Fitting a nanobody to a helical protein surface

A surface built from helices poses a chemical problem: most of its backbone hydrogen bonds are already satisfied, so a binder must work largely with side chains. Nonpolar ones can be covered profitably, while polar and charged ones need compensation for the water they lose. The site here, on a bacterial carboxymuconolactone decarboxylase-like domain-containing protein, mixed all of these.

The target sequence: MPRIPTPASIEAAPAASQPMLHAVEKQLGVVPNLFRLVSNSPAALEGYLSLSGALAKGRLPAPTRERIALAVAEVNGCNYCLSAHTYLGKNLAKLDDAEMVANRAGSSNDPKAAAAVRFATKIARDRGHIGDEDLSAVRLAGYDDAQIIEIVQHVALNVWTNYVNEVARTEIDFPVVSARRAA

The starting binder, a 122-residue nanobody: EVQLVESGGGLVQPGRSLTLSCAASGFNISGEYTGWYRQAPGKQRELVAAILDKSIAYADSVKGRFTISRDNAKNSIYLQMNSLRPEDTALYYCALMVFRYRNLAIILDRYWGQGTQVTVSS

Structure prediction before any mutation:
Amino acid sequence: MPRIPTPASIEAAPAASQPMLHAVEKQLGVVPNLFRLVSNSPAALEGYLSLSGALAKGRLPAPTRERIALAVAEVNGCNYCLSAHTYLGKNLAKLDDAEMVANRAGSSNDPKAAAAVRFATKIARDRGHIGDEDLSAVRLAGYDDAQIIEIVQHVALNVWTNYVNEVARTEIDFPVVSARRAA
Amino acid sequence: EVQLVESGGGLVQPGRSLTLSCAASGFNISGEYTGWYRQAPGKQRELVAAILDKSIAYADSVKGRFTISRDNAKNSIYLQMNSLRPEDTALYYCALMVFRYRNLAIILDRYWGQGTQVTVSS
Repeated sequence: MPRIPTPASIEAAPAASQPMLHAVEKQLGVVPNLFRLVSNSPAALEGYLSLSGALAKGRLPAPTRERIALAVAEVNGCNYCLSAHTYLGKNLAKLDDAEMVANRAGSSNDPKAAAAVRFATKIARDRGHIGDEDLSAVRLAGYDDAQIIEIVQHVALNVWTNYVNEVARTEIDFPVVSARRAA
Repeated sequence: EVQLVESGGGLVQPGRSLTLSCAASGFNISGEYTGWYRQAPGKQRELVAAILDKSIAYADSVKGRFTISRDNAKNSIYLQMNSLRPEDTALYYCALMVFRYRNLAIILDRYWGQGTQVTVSS
């Protein structure tokens, strides 16, 4: 049971959140529980949609964005986020099971993506305190400065959703996937 | 080019009514999130009313007094403001927010008009 109320319907959400939730429903066919929970704050909901949407216009491929999401969710032990991103990774980003296992372990079976996922994992674990060699490795794999900034921002975005879901104990509305050694 | 042009603002006495209009061009607003926002001096812009298809939302401060409507044939939205109060004094903006699922995310593009001033005072 969530520790922060999840509005039972769009109409139960704060008025300023309702148009955004209706738009999500129109685009996705459903309103995932994270969106309904976050809608308790119209500002937070708008901020999440705005940042996520801006990054989608960026230069990181969508499958690598999902790889990073899986890696960060594993670091933070967020079962909601692992469940959601496993579903999205498989069904929309077309990541196979072996790849997603690698992503959760901080790597990837794609050599270029592996550099991004290792970089993201270390940022999440060490709270940004990476060494010069870490930055050099991601550059050698072919990521330019813009993409490196986007990787960092994706780590922060996923840490934020991980924290919201762990604080609120958001009800999982995807097939359940649990962090290895979650705690 | 997407353009939103507001009209209908003015100076009115408390208790009176105004109708705001917003004409959109360069984009068909049917099926899109549209609405009215307002910004009072020294305050942040806030939602007044929004409409998406048949779903309508109002800020608590205007419920029962304001009515949003849309005319898809005229590509326009309207705000009927009744029982106006001094605290309704603000610059009122028409907004179009286009949500598109692309590239595995929901992308939001925002469009604003230049605003129309509503002043409620004796």

Every structure and binding outcome here was computed rather than measured. Residues are numbered sequentially along each chain, not by an antibody scheme, and CDR1 to CDR3 are the nanobody's variable loops. Each mutant was built on, and compared with, the best binder so far, called the incumbent.

The first mutant had glycine in place of Tyr101 in CDR3. The tyrosine lay against the target's Leu28 and Leu92, and its backbone hydrogen-bonded to the target's Gln27. With this mutation applied, binding was predicted to weaken greatly, and the starting design stayed. No reliable bound arrangement emerged. Glycine removes the ring and loosens the backbone, and either could have unsettled the loop.

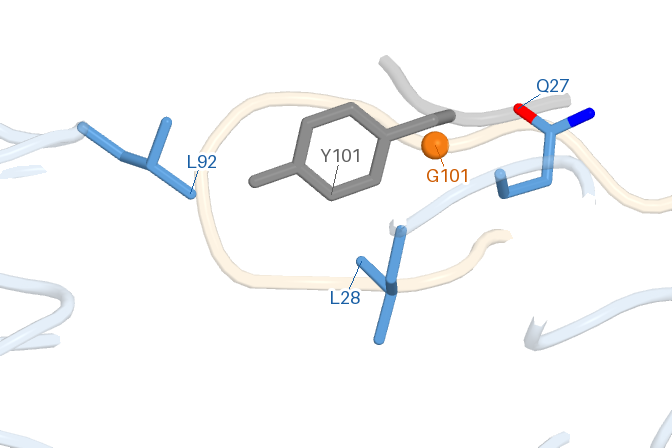
Glycine in place of Tyr101 near target Gln27, Leu28 and Leu92, with the old side chain gray, the new residue orange and target residues blue. Here and below, any dashes link polar atoms that lie close in one sampled model; only those that persist from model to model count as bonds in the text.

Next came arginine in place of Phe99, a CDR3 residue that covered the target's Met20 and Ala23 and made a backbone hydrogen bond to its Gln27. This seemed to hurt modelled binding badly, so phenylalanine was retained. The complex was too uncertain for new contacts to be read, but a charged group was probably a poor match for that nonpolar patch.

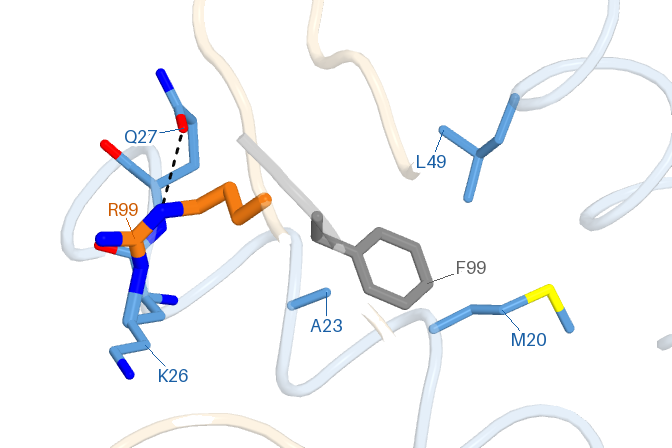
Arginine in place of Phe99, with target Met20, Ala23, Lys26, Gln27 and Leu49.

In CDR2, tyrosine went in place of Ser55, which touched and hydrogen-bonded to the target's His22. Versus the incumbent, this mutant was predicted to be the stronger binder, and it took over. The tyrosine rested on that histidine without the hydrogen bond, and the nanobody shifted. Binder Tyr33 now touched and hydrogen-bonded to the histidine, and binder Leu47 reached target Ala15, while binder Ala50 and Leu52 lost contacts. The gain may have come from the larger ring, the new seating or both.

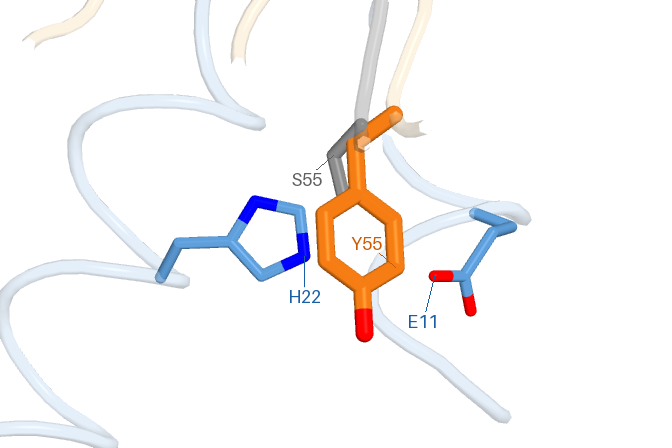
Tyrosine in place of Ser55, with target Glu11 and His22.

A CDR3 double mutant carried glutamine in place of Arg102 and serine in place of Ile107. The arginine had no lasting contact, whereas the isoleucine leaned on the target's Gly53 and Lys57. The pair amounted to a predicted upgrade, and both were kept. The glutamine only grazed target Ala56 and Lys57, and the serine brushed target Gly53. Removing a positive charge near a lysine may have eased repulsion, but neither mutation was tested alone.

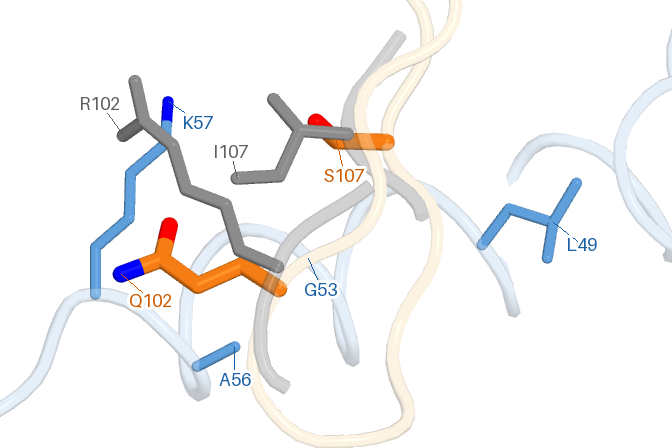
Glutamine in place of Arg102 and serine in place of Ile107, with target Leu49, Gly53, Ala56 and Lys57.

Aspartate was then tried in place of Asn103, a CDR3 residue hydrogen-bonded to the backbone of the target's Ala56. This left computed affinity about the same, and the asparagine stayed. On the target, the aspartate formed a salt bridge with Arg65, touched Ala62 and made a backbone hydrogen bond to Gln27. Meanwhile, binder Met97 left target Pro19. The new interactions perhaps just repaid the lost ones and the cost of stripping water from a charge.

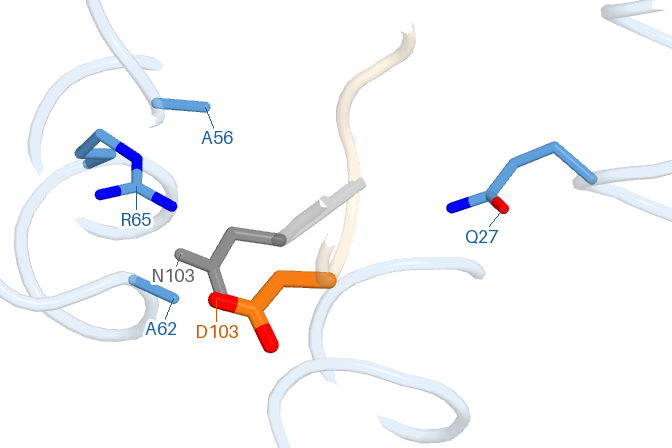
Aspartate in place of Asn103, with target Gln27, Ala56, Ala62 and Arg65.

In CDR1, tryptophan went in place of Tyr33, which lay on the target's Pro19 and His22 and hydrogen-bonded to the latter. Relative to the incumbent, predicted binding improved, and the mutation was carried forward. Tryptophan covered the same two residues without the hydrogen bond, and binder Met97 lost touch with the proline. A broader aromatic face plausibly suited those two rings better than a hydroxyl did.

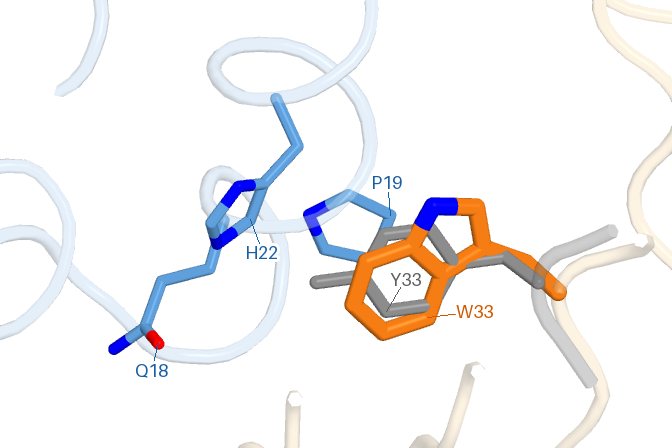
Tryptophan in place of Tyr33, with target Gln18, Pro19 and His22.

The next mutant had aspartate in place of Leu52, a CDR2 residue that by now made no consistent contact. With this change, the hold on the target was expected to strengthen, and the mutant became the incumbent. The aspartate found no steady partner either, although binder Leu108 gained contact with target Glu46. The local contacts did not explain the improvement.

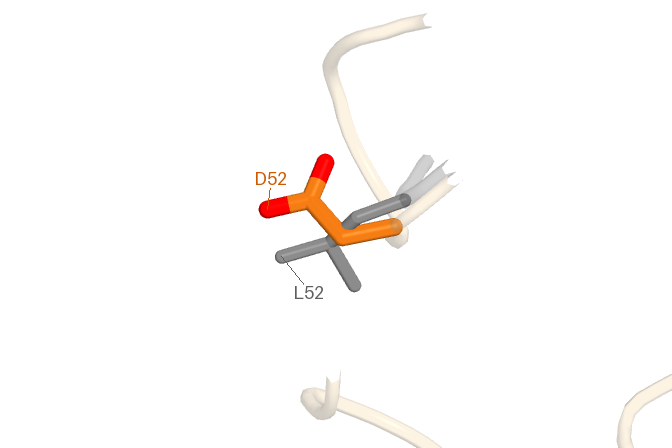
Aspartate in place of Leu52, with no target residue close enough to be drawn.

Back in CDR3, glutamate went in place of Ala105, which skimmed the target's Ser52, Gly53 and Ala56. This appeared to hurt computed binding and was dropped. The glutamate pressed against target Ser52 and Ala56, while binder Asn103 lost its hold on target Ala56 and Arg65 and gained a backbone hydrogen bond to target Gln27. The longer side chain may have pushed the loop out of position.

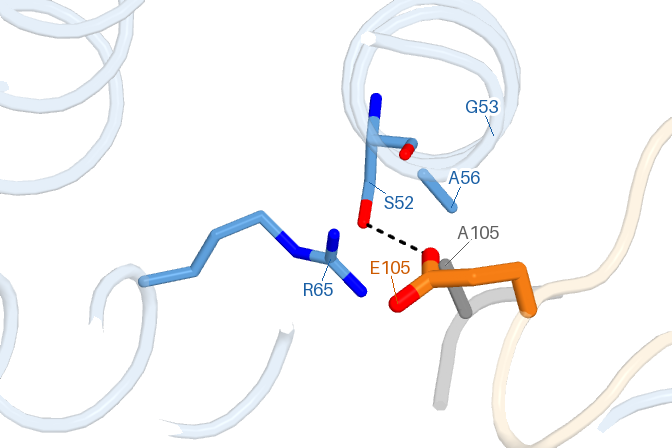
Glutamate in place of Ala105, with target Ser52, Gly53, Ala56 and Arg65.

One position along, methionine went in place of Ile106, which sat against the target's Val24 and Gln27. In the prediction this was about as good a binder as the incumbent, which stayed. Methionine kept both contacts and added target Ala23. Either nonpolar side chain seemed adequate, with methionine's extra reach possibly offset by its flexibility.

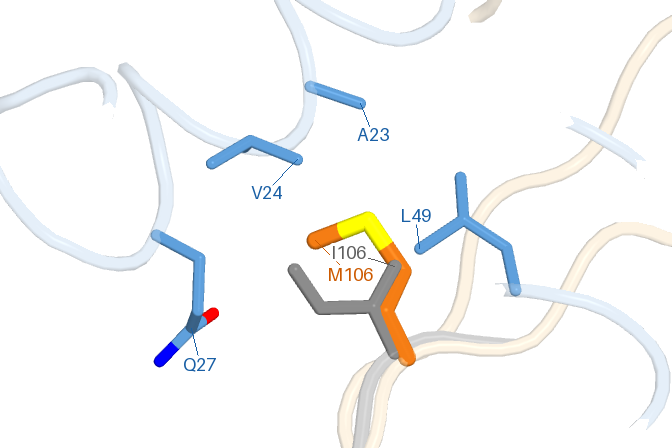
Methionine in place of Ile106, with target Ala23, Val24, Gln27 and Leu49.

Leucine was next put in place of Trp33, the CDR1 residue covering the target's Pro19 and His22. This counted as a large downgrade to predicted binding, and tryptophan remained. Leucine reached only the proline, and nearby contacts rearranged: for example, binder Leu47 and Ala50 moved onto that proline as binder Phe99 left it. Being nonpolar was apparently insufficient without a ring that could also reach the histidine.

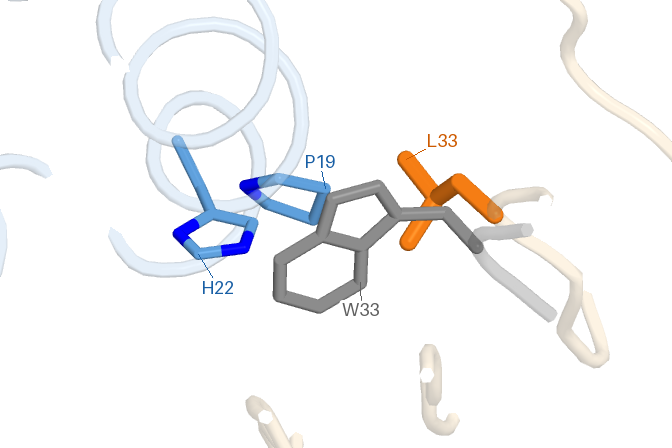
Leucine in place of Trp33, with target Pro19 and His22.

Another CDR3 pair put tyrosine in place of Phe99 and histidine in place of Ala105. On the target, the phenylalanine covered Pro19, Met20 and Ala23, and the alanine lightly touched Ser52, Gly53 and Ala56. Together the mutations sharply lowered modelled affinity, and neither was kept. Tyrosine retained the phenylalanine's partners and histidine met target Ala56, but binder Asn103 lost its packing there and its backbone hydrogen bond to target Arg65. A buried hydroxyl, a crowded loop or both could have been responsible.

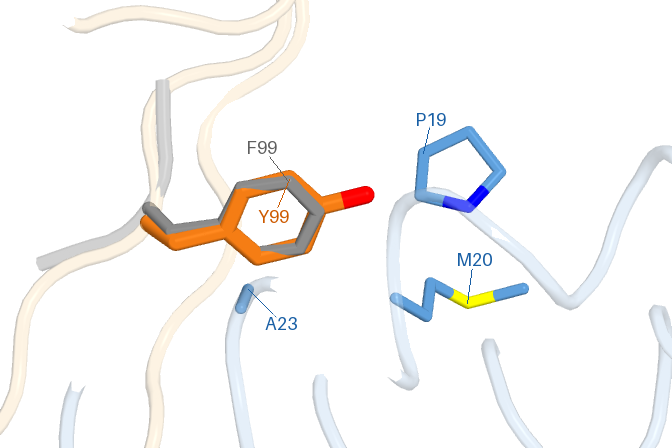
Tyrosine in place of Phe99, with target Pro19, Met20 and Ala23.

In CDR2, tyrosine went in place of Ala57, whose methyl group nestled against the target's Ala15 and Gln18. Relative to the incumbent, predicted binding deteriorated greatly, so alanine stayed. The tyrosine touched and hydrogen-bonded to target Gln18 and His22 but left target Ala15, and binder Asn103 lost its packing on target Ala56. The ring was probably too bulky for this close approach, whatever bonds it added.

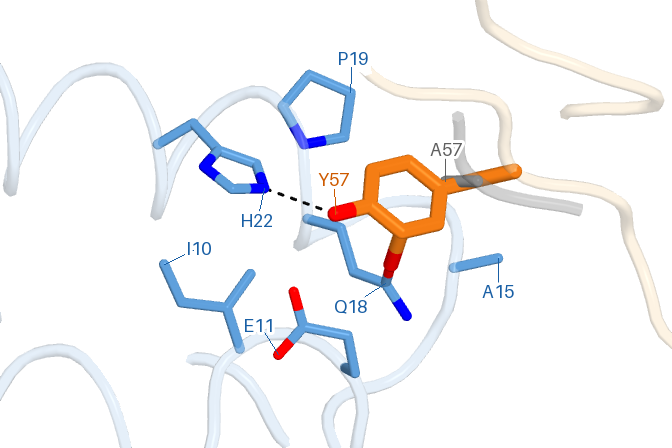
Tyrosine in place of Ala57, with target residues including Ala15, Gln18, Pro19 and His22.

The following mutant combined asparagine in place of Ile56 in CDR2 with tyrosine in place of Asn103 in CDR3. The isoleucine grazed target Gln18, while the original asparagine touched target Ala56 and hydrogen-bonded to it and to target Arg65. With both applied, binding was expected to remain about the same, and the incumbent stood. Binder position 56 still only grazed its partner. The tyrosine lay on target Ala62 and Leu92 and bonded to the backbone of target Leu92 and Ala93. Binder Gln102 gained a backbone hydrogen bond to target Gln27, and binder Ser107 left target Gly53. This looked like an even trade, though the two mutations could also have cancelled out.

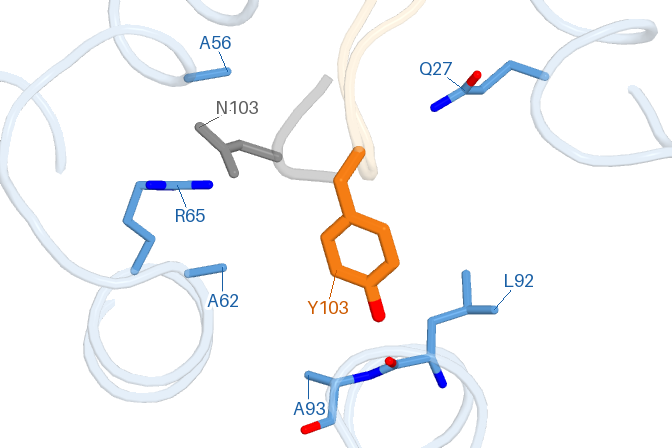
Tyrosine in place of Asn103, with target Gln27, Ala56, Ala62, Arg65, Leu92 and Ala93.

Tyrosine then went in place of Trp33, restoring the starting residue where tryptophan covered the target's Pro19 and His22. The reversal seemed to hurt predicted binding and was not adopted. Tyrosine rested on the proline but met the histidine only through a hydrogen bond. The loss was smaller than with leucine, consistent with a preference for a broad aromatic surface.

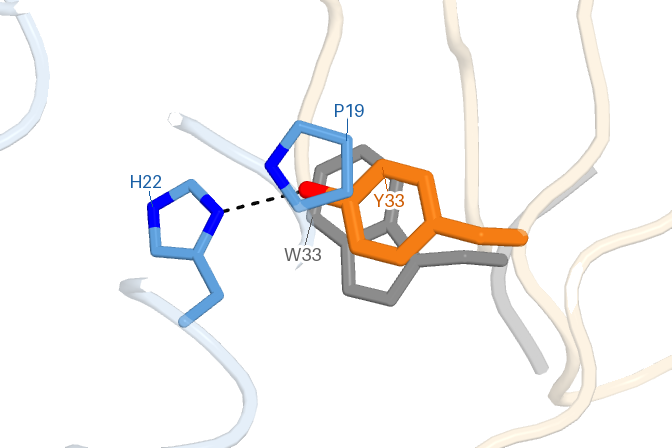
Tyrosine in place of Trp33, with target Pro19 and His22.

Histidine was tried in place of Leu108, a CDR3 residue lying against the target's Glu46. Versus the incumbent, this was computed to be the weaker binder, and leucine was retained. Histidine touched the same glutamate, so the contacts offered no clear explanation.

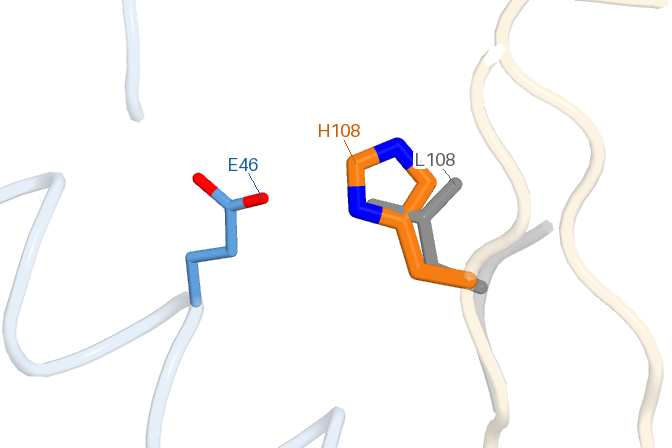
Histidine in place of Leu108, with target Glu46.

Nearby in CDR3, tyrosine went in place of Arg110, which formed a salt bridge with the target's Glu46. This amounted to a roughly neutral mutation for predicted binding, and arginine stayed. The tyrosine lay against that glutamate, while binder Leu108 moved from it to target Met20. The new packing may have made up for the lost charge pair.

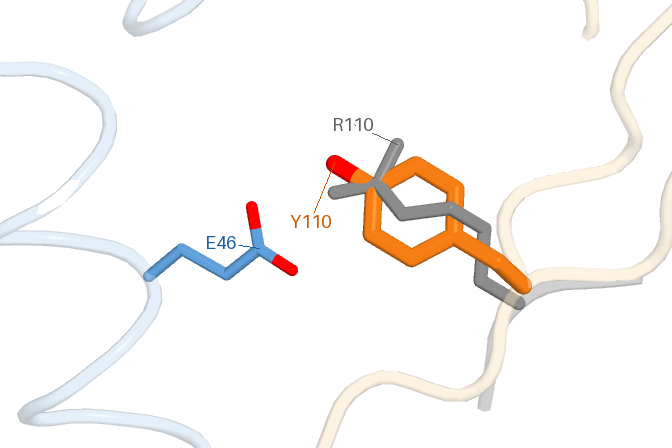
Tyrosine in place of Arg110, with target Glu46.

The best design overall carried tryptophan in place of Tyr33, aspartate in place of Leu52, tyrosine in place of Ser55, glutamine in place of Arg102 and serine in place of Ile107. It was predicted to bind far better than the start, with a confidently modelled interface.

Its sequence: EVQLVESGGGLVQPGRSLTLSCAASGFNISGEWTGWYRQAPGKQRELVAAIDDKYIAYADSVKGRFTISRDNAKNSIYLQMNSLRPEDTALYYCALMVFRYQNLAISLDRYWGQGTQVTVSS

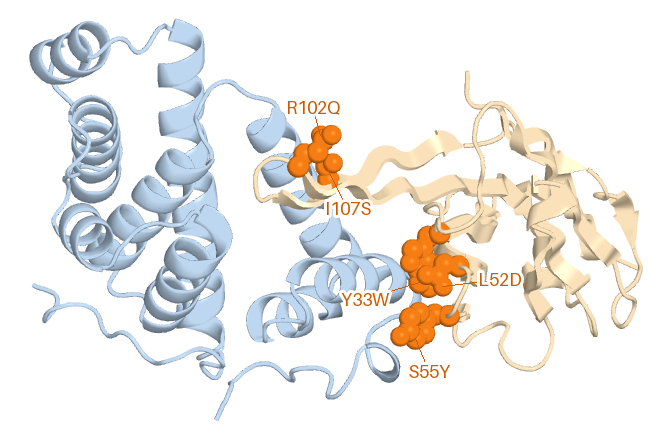
The whole final complex, with the target pale blue, the binder pale orange and side chains that differ from the start as orange spheres.

Above all, the predictions favored aromatic cover along the target stretch from Pro19 to Gln27. At binder position 33, tryptophan beat tyrosine and far outdid leucine. Binder Tyr55 joined it on target His22, binder Phe99 covered target Pro19, Met20 and Ala23, and binder Tyr101 lay on target Gln27. Nonpolar side chains filled out the modelled interface: binder Leu47 on target Ala15 and Ala16, binder Leu104 on target Ala62, Leu92 and Ala93 (neither leucine was varied), and isoleucine or methionine at binder position 106 on target Val24.

Elsewhere on the binder, the predictions preferred aspartate to leucine at 52, leucine to histidine at 108, and Gln102 with Ser107 as a pair. Positions 103 and 110 tolerated different chemistry that found replacement contacts. The changes they argued against were glycine at 101, arginine at 99, and larger side chains at Ala57 and Ala105, where a small residue seemed to let the nanobody sit close to the helices.